# Minibinder interactions with an AsnC-family transcriptional regulator

The target was a transcriptional regulator of the AsnC family from Lentibacter.

Target sequence: MKDQIDSKLITALQQNAQATAQELADMLGLSPSQAARRRQRLEASGVILGYRAQLDAGALGLGVQAFVQVQLLNHDPTLSKSFNKLIGSQPEIISAWAMTGDADLLLRIYSKDLASLNTLIHDILLAHGAVSRVHSQIVMNQIKQDAPLPA

Starting minibinder: DRRRRRRRRRRRIRRLQNRFLERLDKLLKRSRSSGDDDFLSISFYYTKDENGDPSTLIITVNDDVIVFRFTDDSVVVFYFDDDDDFFFFDLR

Folding the sequences together gives this model.
Amino acid sequence: MKDQIDSKLITALQQNAQATAQELADMLGLSPSQAARRRQRLEASGVILGYRAQLDAGALGLGVQAFVQVQLLNHDPTLSKSFNKLIGSQPEIISAWAMTGDADLLLRIYSKDLASLNTLIHDILLAHGAVSRVHSQIVMNQIKQDAPLPA
Amino acid sequence: DRRRRRRRRRRRIRRLQNRFLERLDKLLKRSRSSGDDDFLSISFYYTKDENGDPSTLIITVNDDVIVFRFTDDSVVVFYFDDDDDFFFFDLR
């Protein structure tokens, strides 16, 4: 079970992943070695999955963000496994979820432009034998970035 | 042959679609920069026929709807504006 010090530590790291052991120690009332050990344990246990730079998609020339709903034709496990592999191989697809409800999958996609998105959906996703229908909604503005998880 | 004609038609239609999508890309960028016109909705809906070939692409921009219907011999484009006026184009 995560204690109150671990909760404060992961809250601090979600705000600044570059926080030093000294900075964490000062915030938590620990020695730097104690803060480092707690961080390492949380990393080793899988509570902290990793660290990534946050990038501006526009600066990378990725002018389109879309949420794409995929309905599968049937629930054949072989076709579903093949489609999941296809999803994993597409760098424009940055997230994918199996959904409850009418749509089977939800994808988050970044593309250069709408033509590139259309090509990905029409020529790659829709072409796959598992796929029945695809519905893409274009994001006008992202009002909130990925906020820290409540710890 | 029929497969070669179908591939040529698909390439022509794709070029038309890409020109339209380029205009939509520009509209999207202007809408984001403006701040005054705060609502723009763009969606794409794709279906397949019984053979697994593309059957329909519906593009919706706010209240305007564009429908591409694909057949072996043609692609038919329907345009519906916000007054439900109907326009028909047969692209061969």
């Amino acid at each position: 079970m995560k204690d109150q010090i671990d909760s404060k530590l992961i809250t601090a790291l979600q705000q600044n992943a570059q926080a030093t052991a000294q900075e964490l120690a000062d915030m938590l009332g620990l020695s730097p070695s104690q803060a480092a050990r707690r961080r390492q344990r949380l990393e080793a246990s899988g509570v902290i999955l990793g660290y990534r730079a946050q990038l501006d998609a526009g600066a990378l020339g990725l002018g389109v963000q879309a949420f794409v709903q995929v309905q599968l034709l049937n629930h054949d496990p072989t076709l579903s496994k093949s489609f999941n592999k296809l999803i994993g191989s597409q760098p424009e697809i940055i997230s994918a979820w199996a959904m409850t409800g009418d749509a089977d999958l939800l994808l988050r996609i970044y593309s250069k432009d709408l033509a590139s998105l259309n090509t990905l959906i029409h020529d790659i996703l829709l072409a796959h034998g598992a796929v029945s229908r695809v519905h893409s909604q274009i994001v006008m503005n992202q009002i909130k970035q990925d906020a820290p998880l409540p710890a | 042959d029929r497969r070669r004609r179908r591939r040529r038609r698909r390439r022509r239609i794709r070029r038309l679609q890409n020109r339209f999508l380029e205009r939509l890309d520009k509209l999207l960028k202007r809408s984001r920069s403006s701040g005054d016109d705060d609502f723009l909705s763009i969606s794409f809906y794709y279906t397949k026929d019984e053979n697994g070939d593309p059957s329909t692409l519906i593009i919706t921009v706010n209240d305007d709807v564009i429908v591409f219907r694909f057949t072996d011999d043609s692609v038919v484009v329907f345009y519906f504006d916000d007054d439900d006026d109907f326009f028909f184009f047969d692209l061969r």

All structures and changes in binding described here were predicted computationally, not measured.

## The paired strand and the helix

The mutation I42L, in the binder's first strand, was predicted to be deleterious. I42 lay against target I138, and their backbones were hydrogen bonded. Leucine kept this arrangement and also reached target L114, so the contacts did not explain the decline. Isoleucine's β-branched side chain generally favors strands, which may have mattered more than the added reach. The starting sequence remained the best design so far.

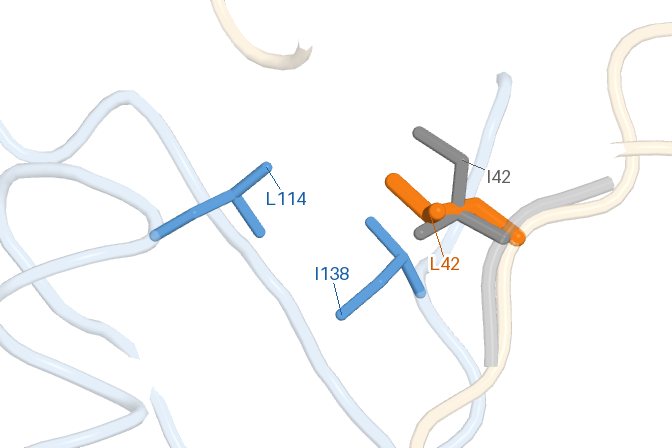
Binder mutation I42L beside target L114 and I138, with the old side chain in gray, the new one in orange and target residues in blue. In every panel, a dashed line is a polar contact in that particular model; a bond that most other predictions lack is treated as absent in the text.

I13F, in the binder's first helix, was predicted to be neutral. I13 had no consistent contact with the target, and phenylalanine only grazed target H122. Around that histidine, binder R14 exchanged its hydrogen bond for side-chain packing, binder Q17 gained a hydrogen bond and binder P54 lost contact. Position 13 appeared too peripheral for a larger side chain to help, and the mutation was not kept.

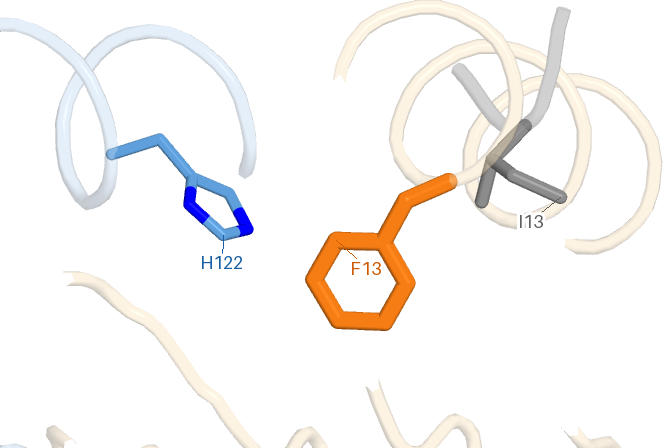
Binder mutation I13F with target H122.

## The helical face and the second strand

A variant combining R14K, L28M, R32Y and L57V was computed to be strongly unfavorable. Binder R14 had formed a salt bridge with target D123 and a hydrogen bond with target H122. Further along the helix, R32 had rested on target M140 and hydrogen bonded to the backbone of target G63, V139 and M140. Binder L28 and L57 had made only marginal contacts. The model could not place the variant reliably on the target. Losing the arginines' long, hydrogen-bonding side chains was a plausible cause, but no single mutation could be blamed.

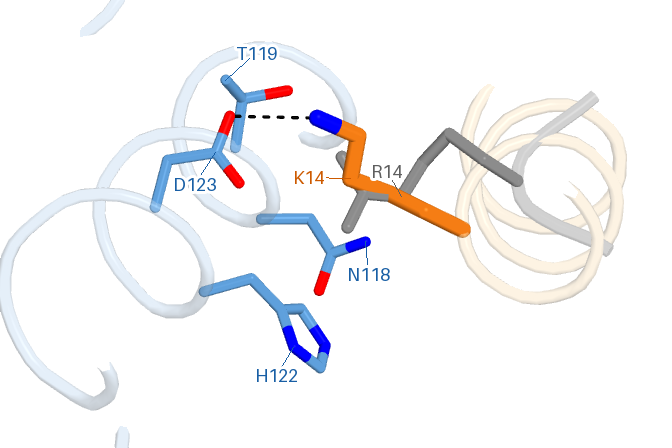
Binder mutation R14K with target N118, T119, H122 and D123.

L57K, in the binder's second strand, was predicted to impair binding severely. Leucine had only brushed target N118, whereas lysine hydrogen bonded to it, and binder K48 gained a backbone bond with target S132. Meanwhile, binder R32 stopped packing against target M140, and target H122 lost its bond to binder R14 and its contact with binder P54. Since L57 contributed so little directly, its hydrophobic side chain may have been supporting the binder's fold, a role poorly suited to a charged residue.

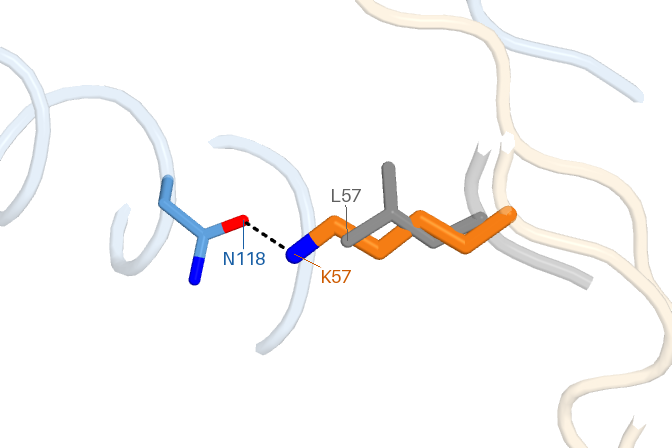
Binder mutation L57K with target N118.

The helix mutation L21N was also predicted to be highly deleterious. Binder L21 had nestled against target L114, A115 and N118. Asparagine retained contact with L114 and A115 but not N118. Binder R14 again lost its bond to target H122, and binder K48 again bonded to the backbone of target S132. An amide probably covered this largely nonpolar surface less well than leucine, and asparagine is also a poor helix former.

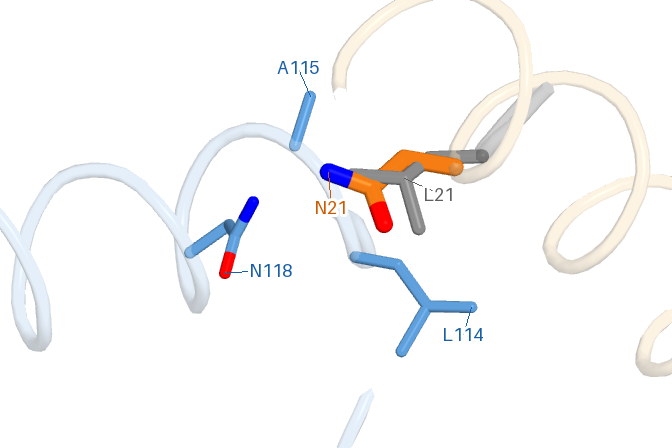
Binder mutation L21N with target L114, A115 and N118.

Together, R14W, L28A, R32L and L40F were computed to be very unfavorable. No dependable bound structure emerged. Tryptophan could not reproduce the salt bridge from binder R14 to target D123, nor could leucine supply the side-chain hydrogen bonds of binder R32. Binder L28 and the loop residue L40 had lain at the fringe of the interface near target M140, and their share of the loss could not be separated.

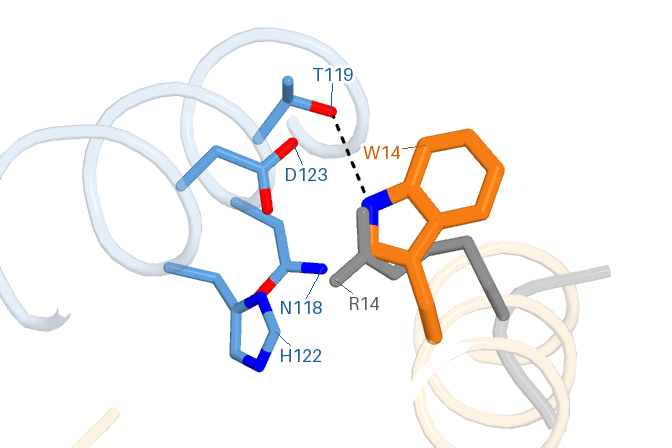
Binder mutation R14W with target N118, T119, H122 and D123.

A large predicted impairment of binding followed from R14F, L24D, R32F and F44Q, and the binder's position was again uncertain. Besides removing the same arginines, this variant put polar groups into the hydrophobic center. Binder L24 had contacted target L114, and binder F44, in the first strand, had covered target L114, S136 and I138. Burying aspartate or glutamine there would be expected to be costly, although neither mutation was examined alone.

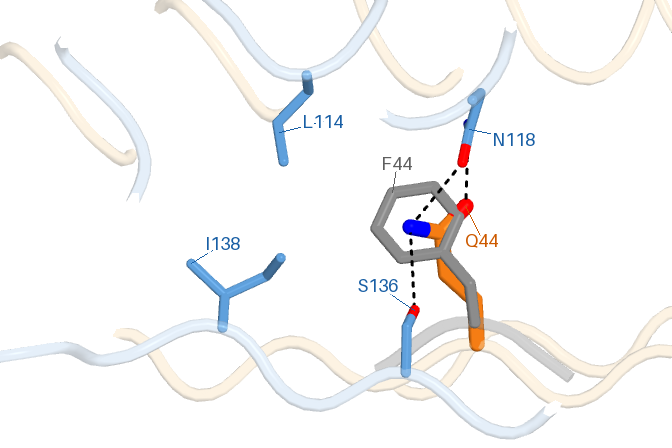
Binder mutation F44Q with target L114, N118, S136 and I138.

D25I, a single helix mutation, was predicted to be strongly deleterious. Binder D25 had sat close to the like charge of target D113, but it had also packed against D113 and L114 and accepted a hydrogen bond from the L114 backbone. With isoleucine, no reliable complex was obtained. This suggested that satisfying the backbone amide, which isoleucine's side chain cannot do, mattered more than relieving the charge repulsion.

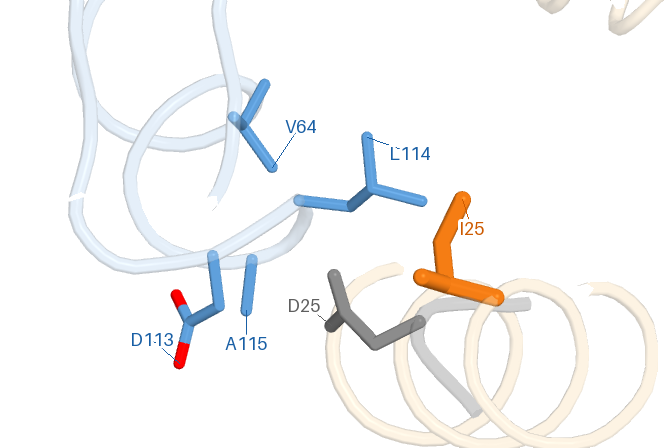
Binder mutation D25I, overlaid on the earlier design's pose, with target V64, D113, L114 and A115.

On its own, L57V was predicted to impair binding, though less than L57K had. Valine lightly touched target H122 instead of N118. Binder R14 switched from hydrogen bonding with H122 to packing against it, and binder P54 lost its contact. The same shifts had accompanied the neutral I13F, so they were an unlikely explanation. Both substitutions at position 57 were consistent with a structural need for leucine, which a smaller hydrophobic residue met only partly. The starting sequence was still the best design so far.

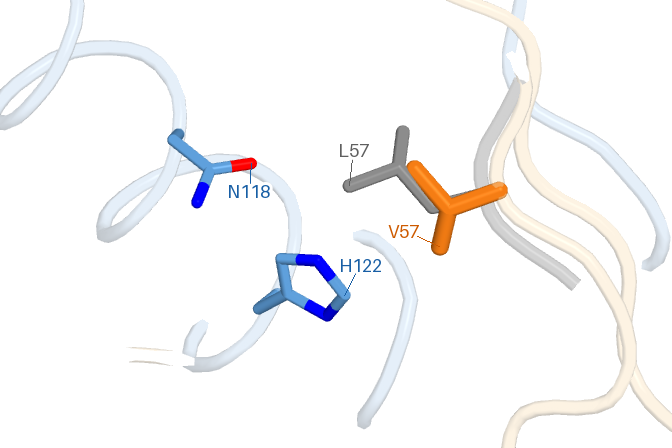
Binder mutation L57V with target N118 and H122.

## The first strand and its surroundings

The combination of L21F, R32E, L40N and F44V was computed to be highly unfavorable. Binder F21 kept the contacts of leucine, and N40 remained marginal. E32, however, no longer engaged the target, as expected for a carboxylate that cannot donate hydrogen bonds to backbone carbonyls. V44 preserved the backbone pairing with target S136 but lost the side-chain contacts with target L114, S136 and I138. New contacts elsewhere, including binder I42 against target M140, did not compensate. Positions 32 and 44 were the likeliest sources of the loss, though neither was isolated.

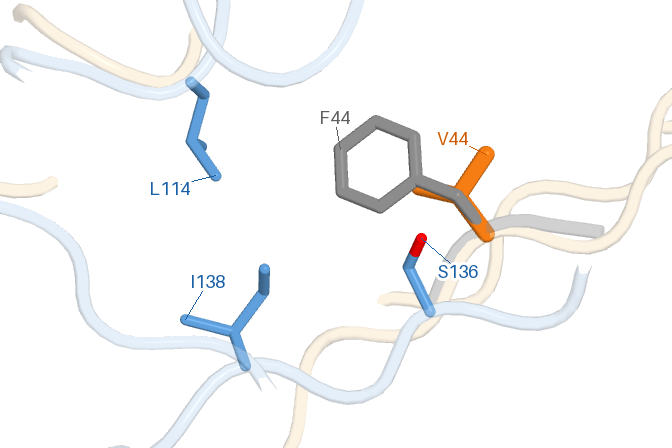
Binder mutation F44V with target L114, S136 and I138.

Y46H, in the first strand, was predicted to be beneficial. Binder Y46 had hydrogen bonded to target N118, paired with the backbone of target V134, and lain against target I121, H122, L126 and V134. Histidine kept the hydrogen bonds and the contacts with I121 and L126, while giving up packing against H122 and V134. Elsewhere, binder R14 gained a hydrogen bond to target T119 and packed against H122, and binder F44 reached target L117. The smaller ring may have let neighboring residues settle more closely without sacrificing the bond to N118. This variant became the best design so far.

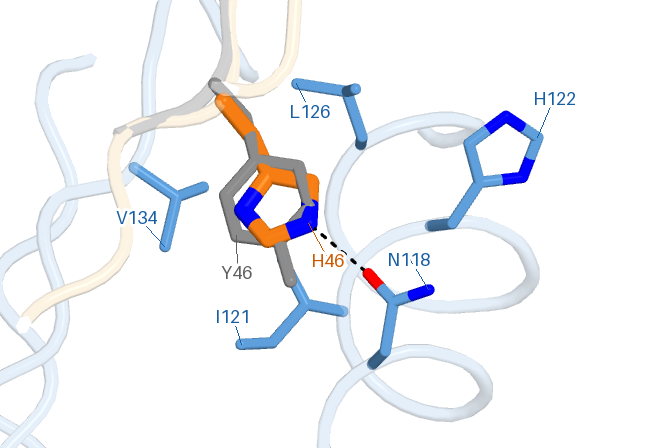
Binder mutation Y46H with target N118, I121, H122, L126 and V134.

Adding L21R, L40Y, F44L and K48R to that design was predicted to be severely deleterious. The model found no trustworthy binding arrangement. L21R brought a charge to the surface around target L114, F44L removed the ring that contacted target L114 and L117, and L40Y enlarged a residue lying against target M140. Binder K48 had hydrogen bonded to the backbone of target L126, H128 and V131, a cluster that may suit a compact ammonium group better than arginine's broad guanidinium. The individual effects remained unresolved.

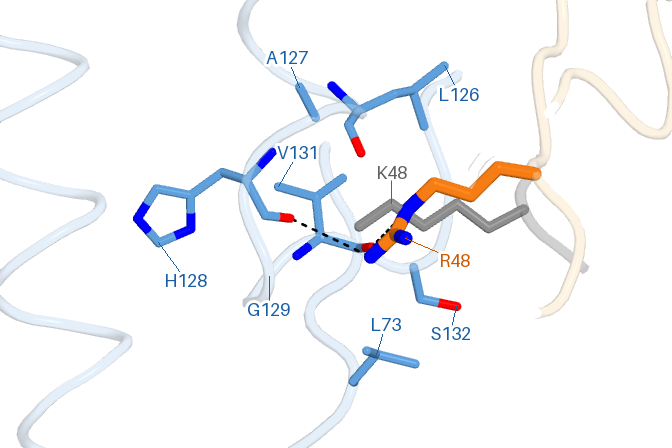
Binder mutation K48R with target L73, L126, A127, H128, G129, V131 and S132.

I42L, now in the H46 background, was again computed to be unfavorable. As before, leucine added target L114 to the existing contacts with target I138. This time binder L24 lost contact with L114, and binder F44 stopped packing against target S136. Leucine may have displaced its neighbors, although no such losses had appeared in the earlier I42L variant.

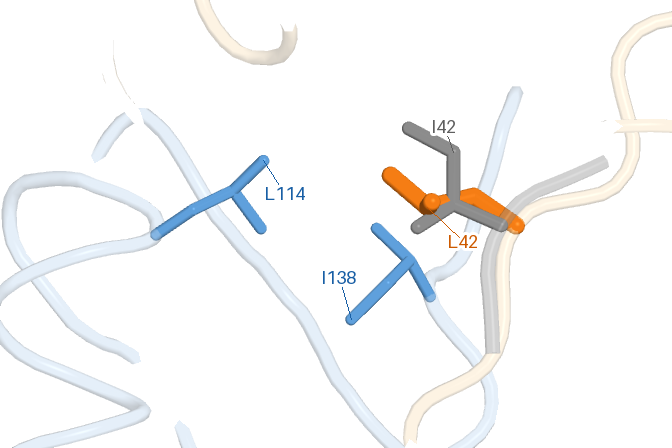
Binder mutation I42L with target L114 and I138.

The variant carrying D25N, S43T, H46Y and T47S was predicted to impair binding. Binder N25 kept the hydrogen bond to the backbone of target L114 without the repulsion from target D113, while T43 and S47 stayed at the margin of the interface. Tyrosine at position 46 recovered its original contacts. Binder F44 regained target I138, but the contacts that R14 and F44 had acquired with Y46H disappeared. The reversion could therefore account for the decline, leaving the value of D25N unknown. The Y46H variant remained the best design so far.

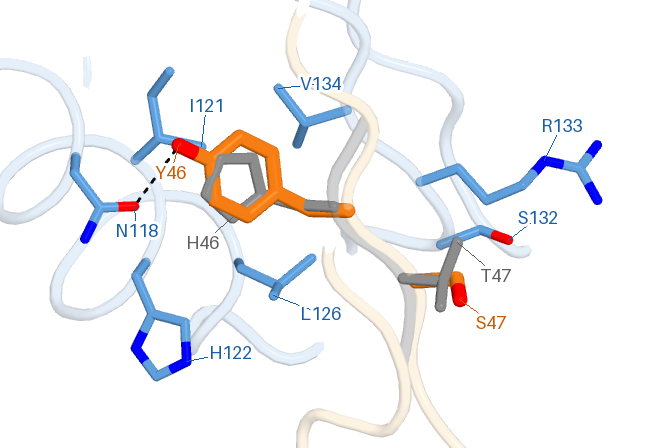
Binder mutations H46Y and T47S with target N118, I121, H122, L126, S132, R133 and V134.

L28Y, F39L, I42L and Y45T were together predicted to improve binding. In the binder's helix, L28 had only skimmed target I138 and M140, whereas tyrosine lay against target V64, I138 and M140 and hydrogen bonded to the backbone of target V139. In the loop, L39 reached target M140, which F39 had not consistently touched. L42 again contacted target L114 and I138. T45 stayed against target R133 but hydrogen bonded to target H135 instead of R133. Binder N18 also engaged target A115 and N118, while binder R14 lost its bonds to target T119 and H122 and binder L21 lost contact with A115.

Fuller coverage of the hydrophobic patch around target M140 was a plausible source of the gain, but no mutation could be credited individually. I42L, twice predicted to be deleterious alone, may have been offset or accommodated by the others. All four mutations were kept.

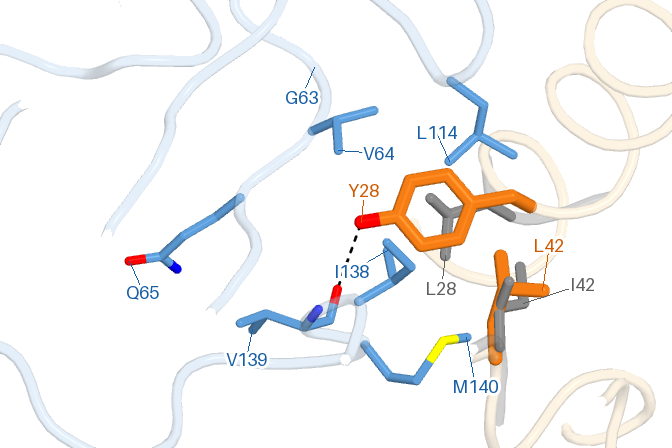
Binder mutations L28Y and I42L with target G63, V64, Q65, L114, I138, V139 and M140.

## The complex and its requirements

The best design overall carried L28Y, F39L, I42L, Y45T and Y46H. It was predicted to bind better than the starting design, and its interface was modelled with confidence.

Final minibinder: DRRRRRRRRRRRIRRLQNRFLERLDKLYKRSRSSGDDDLLSLSFTHTKDENGDPSTLIITVNDDVIVFRFTDDSVVVFYFDDDDDFFFFDLR

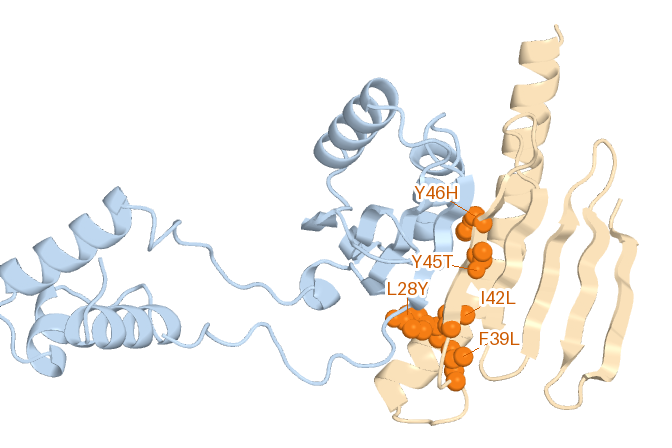
The final complex, with the target in pale blue, the binder in pale orange and side chains that differ from the starting design as orange spheres.

The predictions favored a binder that paired a strand with target V134, S136 and I138 through binder positions 46, 44 and 42, and laid a helix alongside it. At the center, they favored hydrophobic side chains around target L114, with leucine at binder positions 21 and 24 and phenylalanine at 44. Histidine was preferred to tyrosine at position 46, where it bonded to target N118 and contacted target I121 and L126. Binder Y28, L39 and T45 were favored as part of a group, with Y28 and L39 covering target M140. Isoleucine was preferred at position 42 unless those mutations accompanied the leucine.

Around this center, the favored designs kept binder R14 opposite target D123 and directed polar side chains at the target's backbone: D25 toward L114, R32 toward G63 and M140, and K48 toward L126, H128 and V131. The evidence for R14, L24, R32, F44 and K48 came from their contacts and from combined mutations only. The predictions argued most directly against a small polar residue at binder position 21, a nonpolar one at 25, and a charged or smaller replacement for L57, even though that leucine scarcely met the target.